Designing a nanobody against a molybdopterin synthase sulfur carrier subunit

How does a binder hold a site made largely of loops, where exposed backbone and acidic side chains lie beside nonpolar ones? It must cover the greasy surface while finding partners for the polar groups it takes away from water. That is the problem posed by the molybdopterin synthase sulfur carrier subunit from Tenacibaculum. All structures and binding effects here are computed rather than measured, and may be mistaken.

Target sequence: MKIQLLAFGVASEILSSSSELLFDNTISVAQLKQHLVTEFPKMSKISSFAIAINEEYANDEQQIQNNDVVAIIPPVSGG

Starting nanobody: QVQLVESGGGLVQAGGSLRLSCAASRSIPNINYMGWYRQAPGKQRELVADIYGDGRTNYADSVKGRFTIARDNAKNTAYLQMNSLKPEDTAVYYCNAVWMDGGPQELWGQGTQVTVSS

Co-folded model of the target and the binder:
């Protein structure tokens, strides 16, 4: 599975503004979030960052598909 | 179309204060993020301070205790109060905003020069 990762605000200083990620299998949004914090520990300093898939906010259980455009959005709320 | 406009930069003596403002040209609902970055000649751009939609703030270690970020949601404006300025704070300061409007949106201002003389 190949995805395009877009990062905004402070996340772009940690992840690069645009990059490509490769995974052996499809993964959930939750799994992507864990991967990003594991590979880039500074991401833990961003509060609860949000994920958008193809320009729409996604929940943690949503599956990421091949060729998805995945955006890392700074949070609107802290809850 | 939306623009970010920085103001409040200039020349100040070491130990002095400046307040930078970053105003959006129109109302932007539910702004996720506003941040101040700076870039000195020959250096990489660095985060100075930022504020999230939930009010959480972060500061670079080099400015903690001297700089304060605040946001006025009614005016779509972020402020950076810079106290106890040092020559090392000399840079172009850029404003950044991120929000969702049919997809992720990001804007950068044109930058404002801050020069701190000894």
């Amino acid at each position: 599975m190949k995805i395009q990762l877009l990062a905004f605000g402070v996340a772009s200083e940690i992840l690069s503004s645009s990059s490509e990620l490769l995974f052996d299998n499809t993964i959930s949004v939750a799994q992507l979030k864990q991967h990003l914090v594991t590979e880039f520990p500074k991401m833990s300093k961003i509060s609860s960052f949000a994920i958008a898939i193809n320009e729409e906010y996604a929940n943690d259980e949503q599956q990421i598909q091949n060729n998805d455009v995945v955006a890392i959005i700074p949070p609107v709320s802290g809850g | 179309q939306v623009q970010l406009v920085e103001s409040g930069g200039g020349l100040v003596q070491a130990g002095g204060s400046l307040r930078l403002s970053c105003a959006a040209s129109r109302s932007i609902p539910n702004i996720n993020y506003m941040g101040w970055y700076r870039q000195a000649p020959g250096k990489q751009r660095e985060l100075v301070a930022d504020i999230y939609g939930d009010g959480r703030t972060n500061y670079a270690d080099s400015v903690k205790g001297r700089f304060t970020i605040a946001r006025d949601n009614a005016k779509n404006t972020a402020y950076l109060q810079m106290n106890s300025l040092k020559p090392e704070d000399t840079a172009v300061y850029y404003c950044n905003a991120v929000w969702m409007d049919g997809g992720p949106q990001e804007l950068w201002g044109q930058g404002t020069q801050v020069t701190v003389s000894s």

Numbering is sequential along each chain, not by an antibody scheme. Every substitution is in the nanobody, and each round is compared with the parent, the best design so far.

Round 1. What happens in CDR3 with G to K at position 103 and P to F at position 104? G103 only grazes the target's E55, while P104 rests against its F8, E55 and I73. Prediction: binding is greatly impaired. The variant has no reliable placement on the target. Replacing both glycine and proline may reshape the loop.

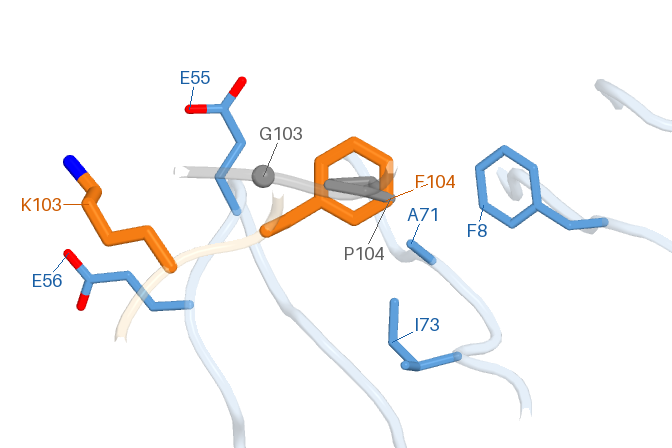
The substitutions at 103 and 104 near target F8, E55 and I73, with old side chains gray, new ones orange and target residues blue. Each close-up shows one of several predicted models, with close polar atoms joined by dashes; only those that persist from model to model count as bonds in the text.

Round 2. How about R to D at CDR2 position 56, with E to I at CDR3 position 106? R56 brushes target S47; E106 lies against target F8 and hydrogen-bonds to the G9 backbone. Prediction: the pair diminishes binding. The new contacts are uncertain. Isoleucine cannot make that side-chain bond, but the charge reversal at 56 could also be responsible.

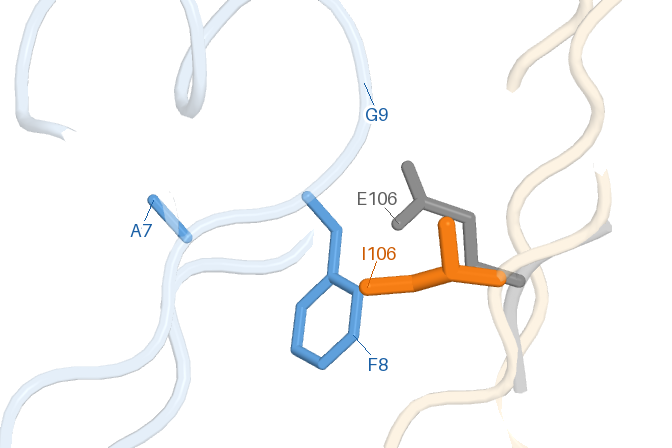
E to I at 106 near target F8 and G9, overlaid on the parent's pose.

Round 3. What follows from Y to S at CDR1 position 33 and G to K at CDR2 position 53? Y33 covers target G9, V10 and P74, and G53 just reaches target V76. Prediction: binding drops sharply. No dependable arrangement emerges. Serine probably leaves the nonpolar patch uncovered, and lysine may crowd the neighbouring loop.

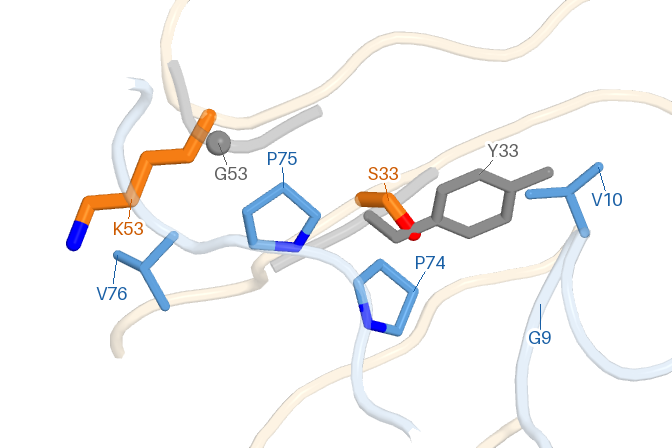
The substitutions at 33 and 53 near target G9, V10, P74 and V76, overlaid on the parent's pose.

Round 4. What about Y to W at position 33, with R to K at position 56? Y33 sits over target G9, V10 and P74, while R56 skims target S47. Prediction: binding improves, and this becomes the parent. W33 covers the same patch and K56 meets target G78. In the framework, L47 gains contact with target E13, Y37 switches its hydrogen bond from the V10 backbone to E13, and R45 loses its E13 salt bridge. E106 also loses its bond to target G9. Either the larger ring or the lysine's contact could account for the gain.

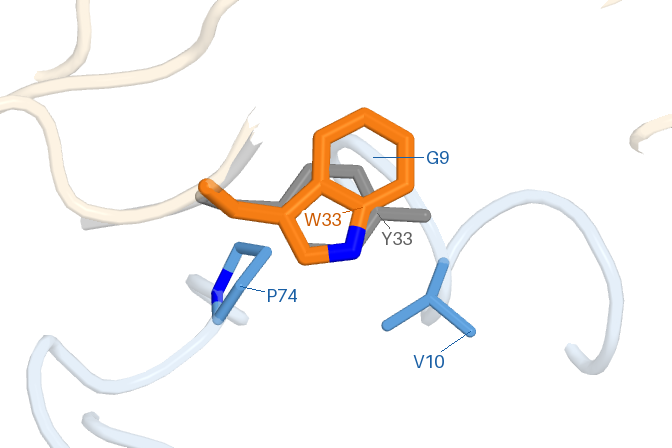
Y to W at 33 beside target G9, V10 and P74.

Round 5. Does N to D at CDR3 position 96 matter? N96 has only a glancing contact with target G9. Prediction: it boosts binding, so D96 is carried forward. Aspartate is just as peripheral, but E106 regains its bond to the target's G9 backbone while Y37 loses its bond to E13. The benefit may be indirect; the contacts do not settle it.

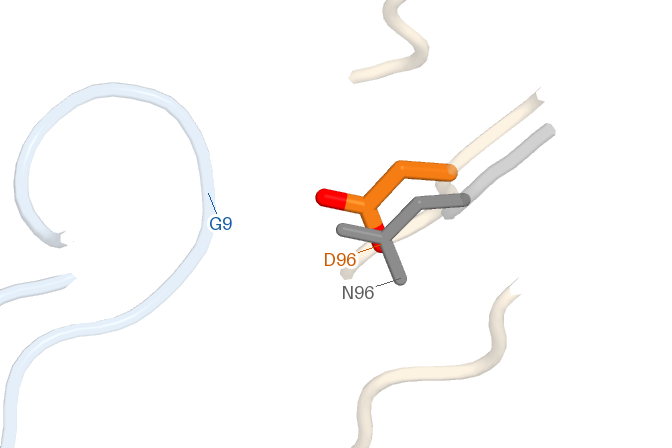
N to D at 96 near target G9.

Round 6. What comes of D to S at position 96 and E to M at position 106? D96 grazes target G9, and E106 touches target F8 while bonding to the G9 backbone. Prediction: binding is impaired. The nanobody shifts, with S96 brushing target F8 and M106 meeting F8, E55 and A71. Y37 moves from target E13 to S12, W33 from V10 to F8, and N32 loses its hydrogen bond to target Y57. The added nonpolar contact apparently fails to repay the lost polar ones.

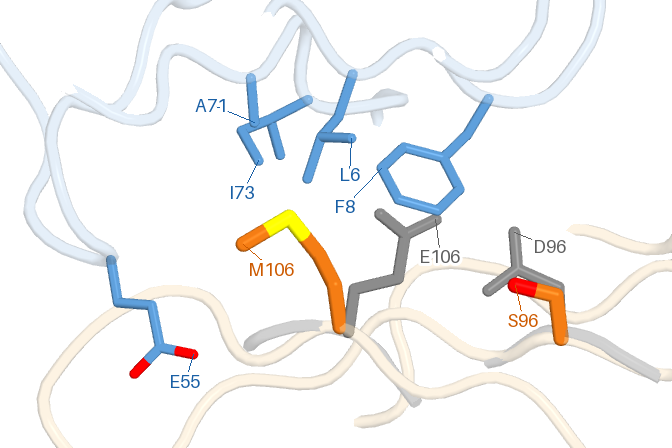
The substitutions at 96 and 106 near target F8, E55 and A71, with the parent overlaid on the new pose.

Round 7. Now take N to H at CDR1 position 32 and N to S at CDR2 position 58: what changes? N32 hydrogen-bonds to target Y57 and the P74 backbone and touches V76; N58 has no lasting contact. Prediction: binding diminishes. H32 keeps those interactions and adds target P75, S58 stays clear, and G103 gains a backbone bond with target E55. However, Y52 loses target P74 and E106 its G9 bond, so the ring may nudge the interface out of register.

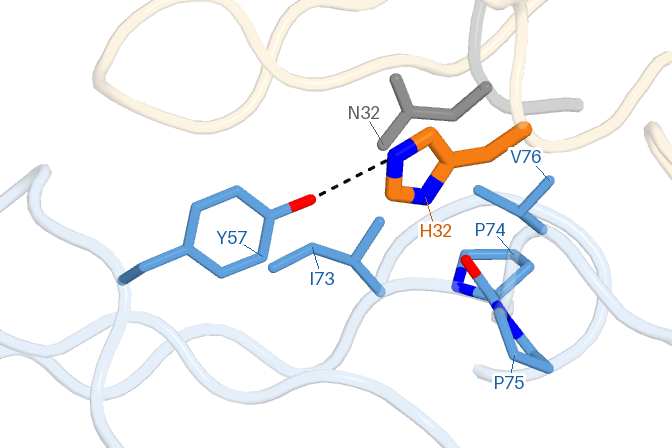
N to H at 32 among target Y57, P74, P75 and V76.

Round 8. What does G to A at CDR3 position 102 do? G102 lies at the fringe of target E55. Prediction: binding is essentially unchanged, and the parent stays. Alanine is equally marginal, suggesting room for a methyl group but little for it to touch.

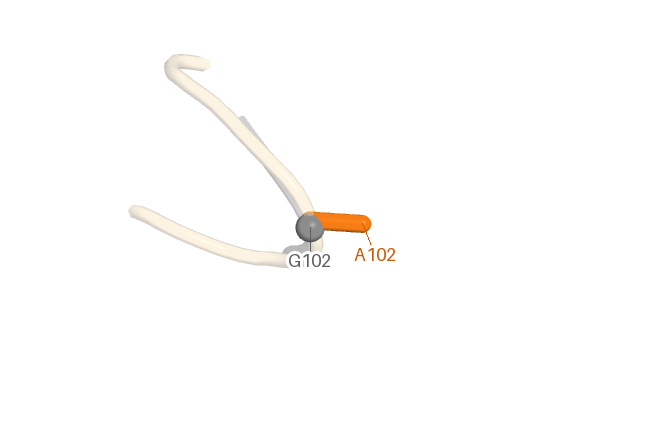
G to A at 102, with no target residue close enough to draw.

Round 9. And G to D at position 102, with G to P at position 103? Both glycines skim target E55. Prediction: the pair severely impairs binding. D102 remains marginal, while P103 and M100 now meet target E55 and P104 leaves it. Proline may force an unsuitable turn, or the added acid may repel E55.

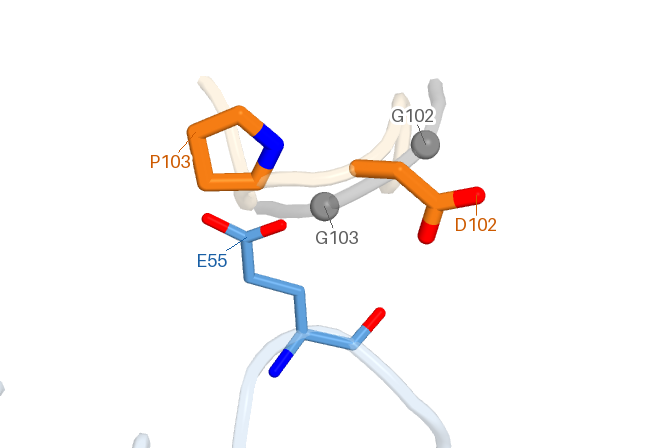
The substitutions at 102 and 103 beside target E55.

Round 10. How does the design respond to W to Y at position 33 and D to A at CDR2 position 54? W33 covers target G9, V10 and P74. D54 shares a backbone hydrogen bond with target V76 and also bonds to S77 and the G78 backbone. Prediction: binding is boosted, and both substitutions pass to the new parent. Y33 touches target G9 and P74, while A54 keeps the backbone bond and nestles against V76. L47 leaves target V10, but Y37 regains its bond to that backbone. Alanine may spare the cost of stripping water from a carboxylate, though its effect is not isolated.

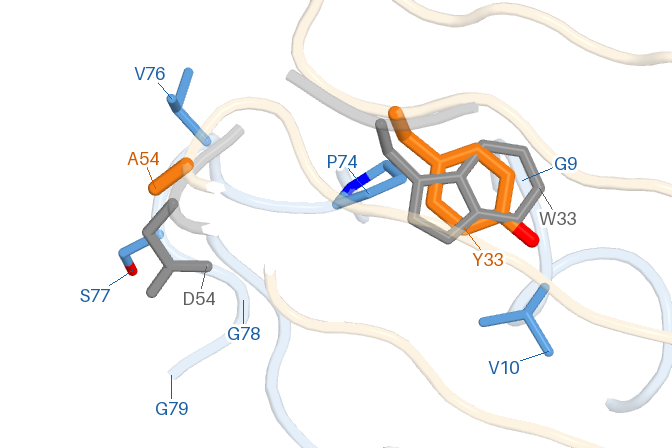
The substitutions at 33 and 54 near target G9, P74, V76, S77 and G78.

Round 11. What of Y to R at position 33 and Y to L at CDR2 position 52? Y33 lies on target G9 and P74, and Y52 spans target P74, P75 and G78. Prediction: binding is greatly diminished. The complex cannot be modelled with confidence. Flat rings suit proline and glycine surfaces, and losing both plausibly removes much of the fit.

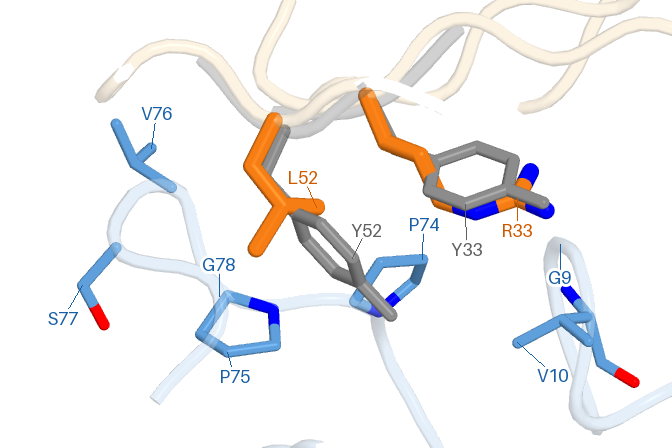
The substitutions at 33 and 52 near target G9, P74, P75 and G78, overlaid on the parent's pose.

Round 12. Where do Y to M at position 52 and G to R at position 102 lead? Y52 lines target P74, P75 and G78; G102 brushes target E55. Prediction: binding suffers heavily. The binding geometry is unresolved. Flexible methionine may be a poor stand-in for the ring, although arginine could contribute.

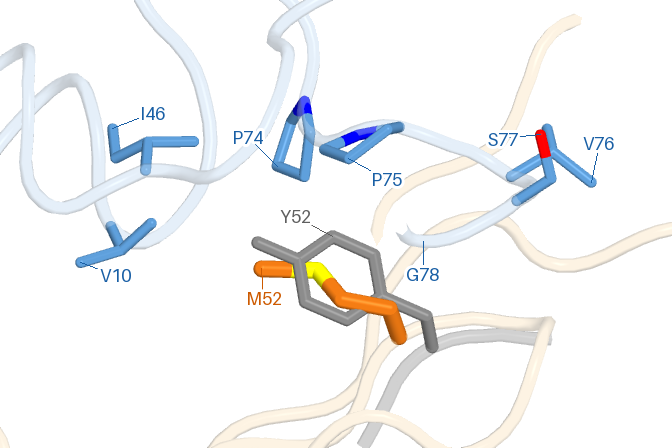
Y to M at 52 near target P74, P75 and G78.

Round 13. What results from Y to F at position 33 and G to H at position 102? Y33 contacts target G9 and P74, while G102 borders target E55. Prediction: these substitutions impair binding. F33 keeps its partners and, like L47, adds target V10; H102 remains marginal. The contacts do not explain the loss.

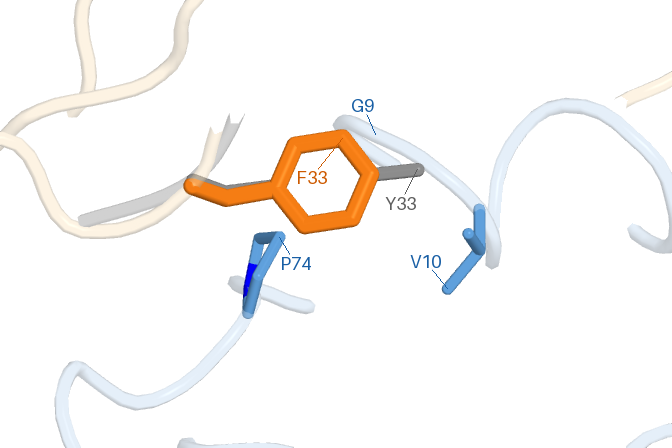
Y to F at 33 beside target G9, V10 and P74.

Round 14. Does D to E at CDR2 position 50 make a difference? D50 hardly reaches target V10. Prediction: this one substitution sharply diminishes binding. No trustworthy placement is found. The extra methylene may push the charge against nonpolar V10 or disturb the nanobody's own side chains.

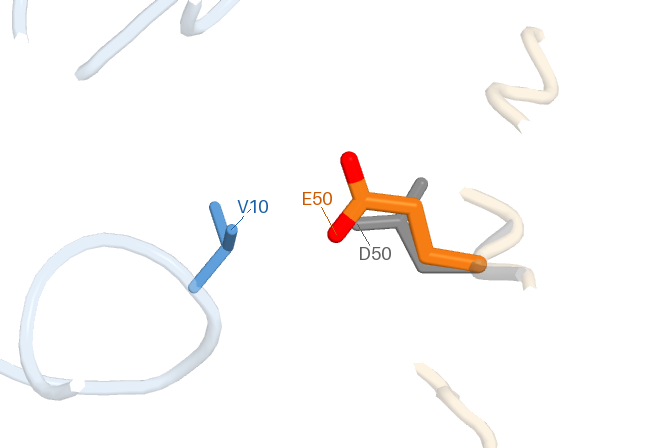
D to E at 50 near target V10, overlaid on the parent's pose.

Round 15. What happens with Y to F at position 33 and G to A at position 53? Y33 touches target G9 and P74, and G53 shares a backbone hydrogen bond with target V76. Prediction: binding is strongly impaired. F33 keeps its contacts and L47 gains target V10. A53 retains the bond but takes over A54's side-chain contact with V76. The larger loss than in round 13 hints that position 53 needs glycine, without proving it.

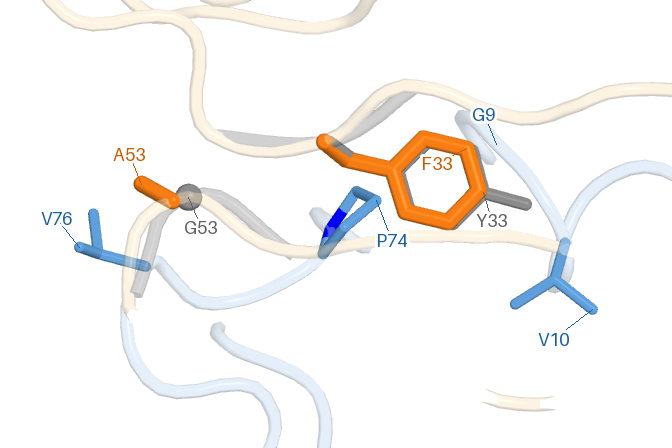
The substitutions at 33 and 53 near target G9, P74 and V76.

Round 16. What does P to M at position 104 do? P104 rests on target F8 and I73. Prediction: binding is severely diminished. The variant finds no convincing position. Considered with round 1, this suggests that proline's compact, rigid ring matters more than nonpolar character alone.

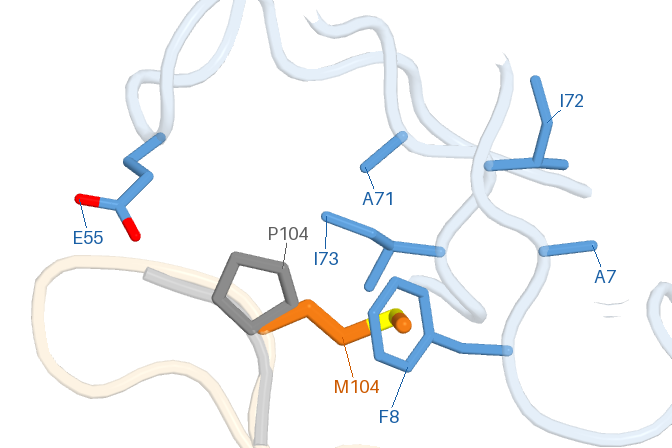
P to M at 104 near target F8 and I73, overlaid on the parent's pose.

The best design comes from round 10 and carries A54, K56 and D96. It is predicted to bind far better than the start, with a confidently modelled interface.

Final nanobody: QVQLVESGGGLVQAGGSLRLSCAASRSIPNINYMGWYRQAPGKQRELVADIYGAGKTNYADSVKGRFTIARDNAKNTAYLQMNSLKPEDTAVYYCDAVWMDGGPQELWGQGTQVTVSS

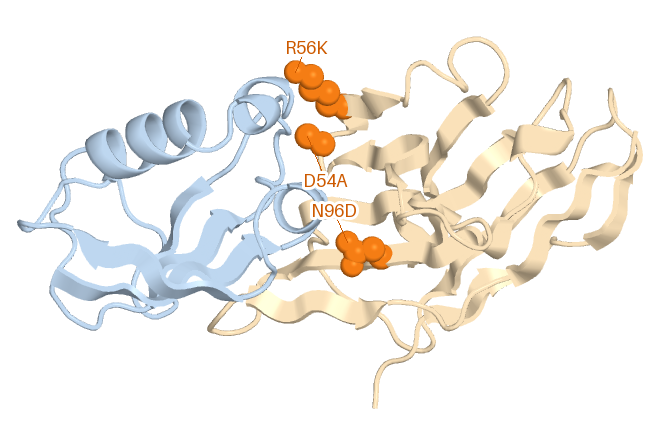
The final complex, target pale blue and nanobody pale orange, with side chains that differ from the start as orange spheres.

So what does this target want? The predictions favor aromatic rings at nanobody positions 33 and 52, over target G9, P74 and P75. They favor small residues, G53 and A54, bonding backbone to backbone with target V76, and K56 beside target G78. Nonpolar V98, M100 and P104 cover the patch formed by target F8, Y57, I73 and P74, though only proline's role is tested. Around it, N32 bonds to target Y57 and the P74 backbone, E106 to the G9 backbone and Y37 to the V10 backbone, while R45 pairs with target E13.

The predictions also favor aspartate at nanobody positions 50 and 96, despite their scant contact, and argue against lengthening D50 or replacing P104. Less certainly, because those substitutions come in pairs, they discourage nonaromatic residues at 33 and 52, nonpolar ones at 106, anything but glycine at 53 and 103, and anything larger than alanine at 102.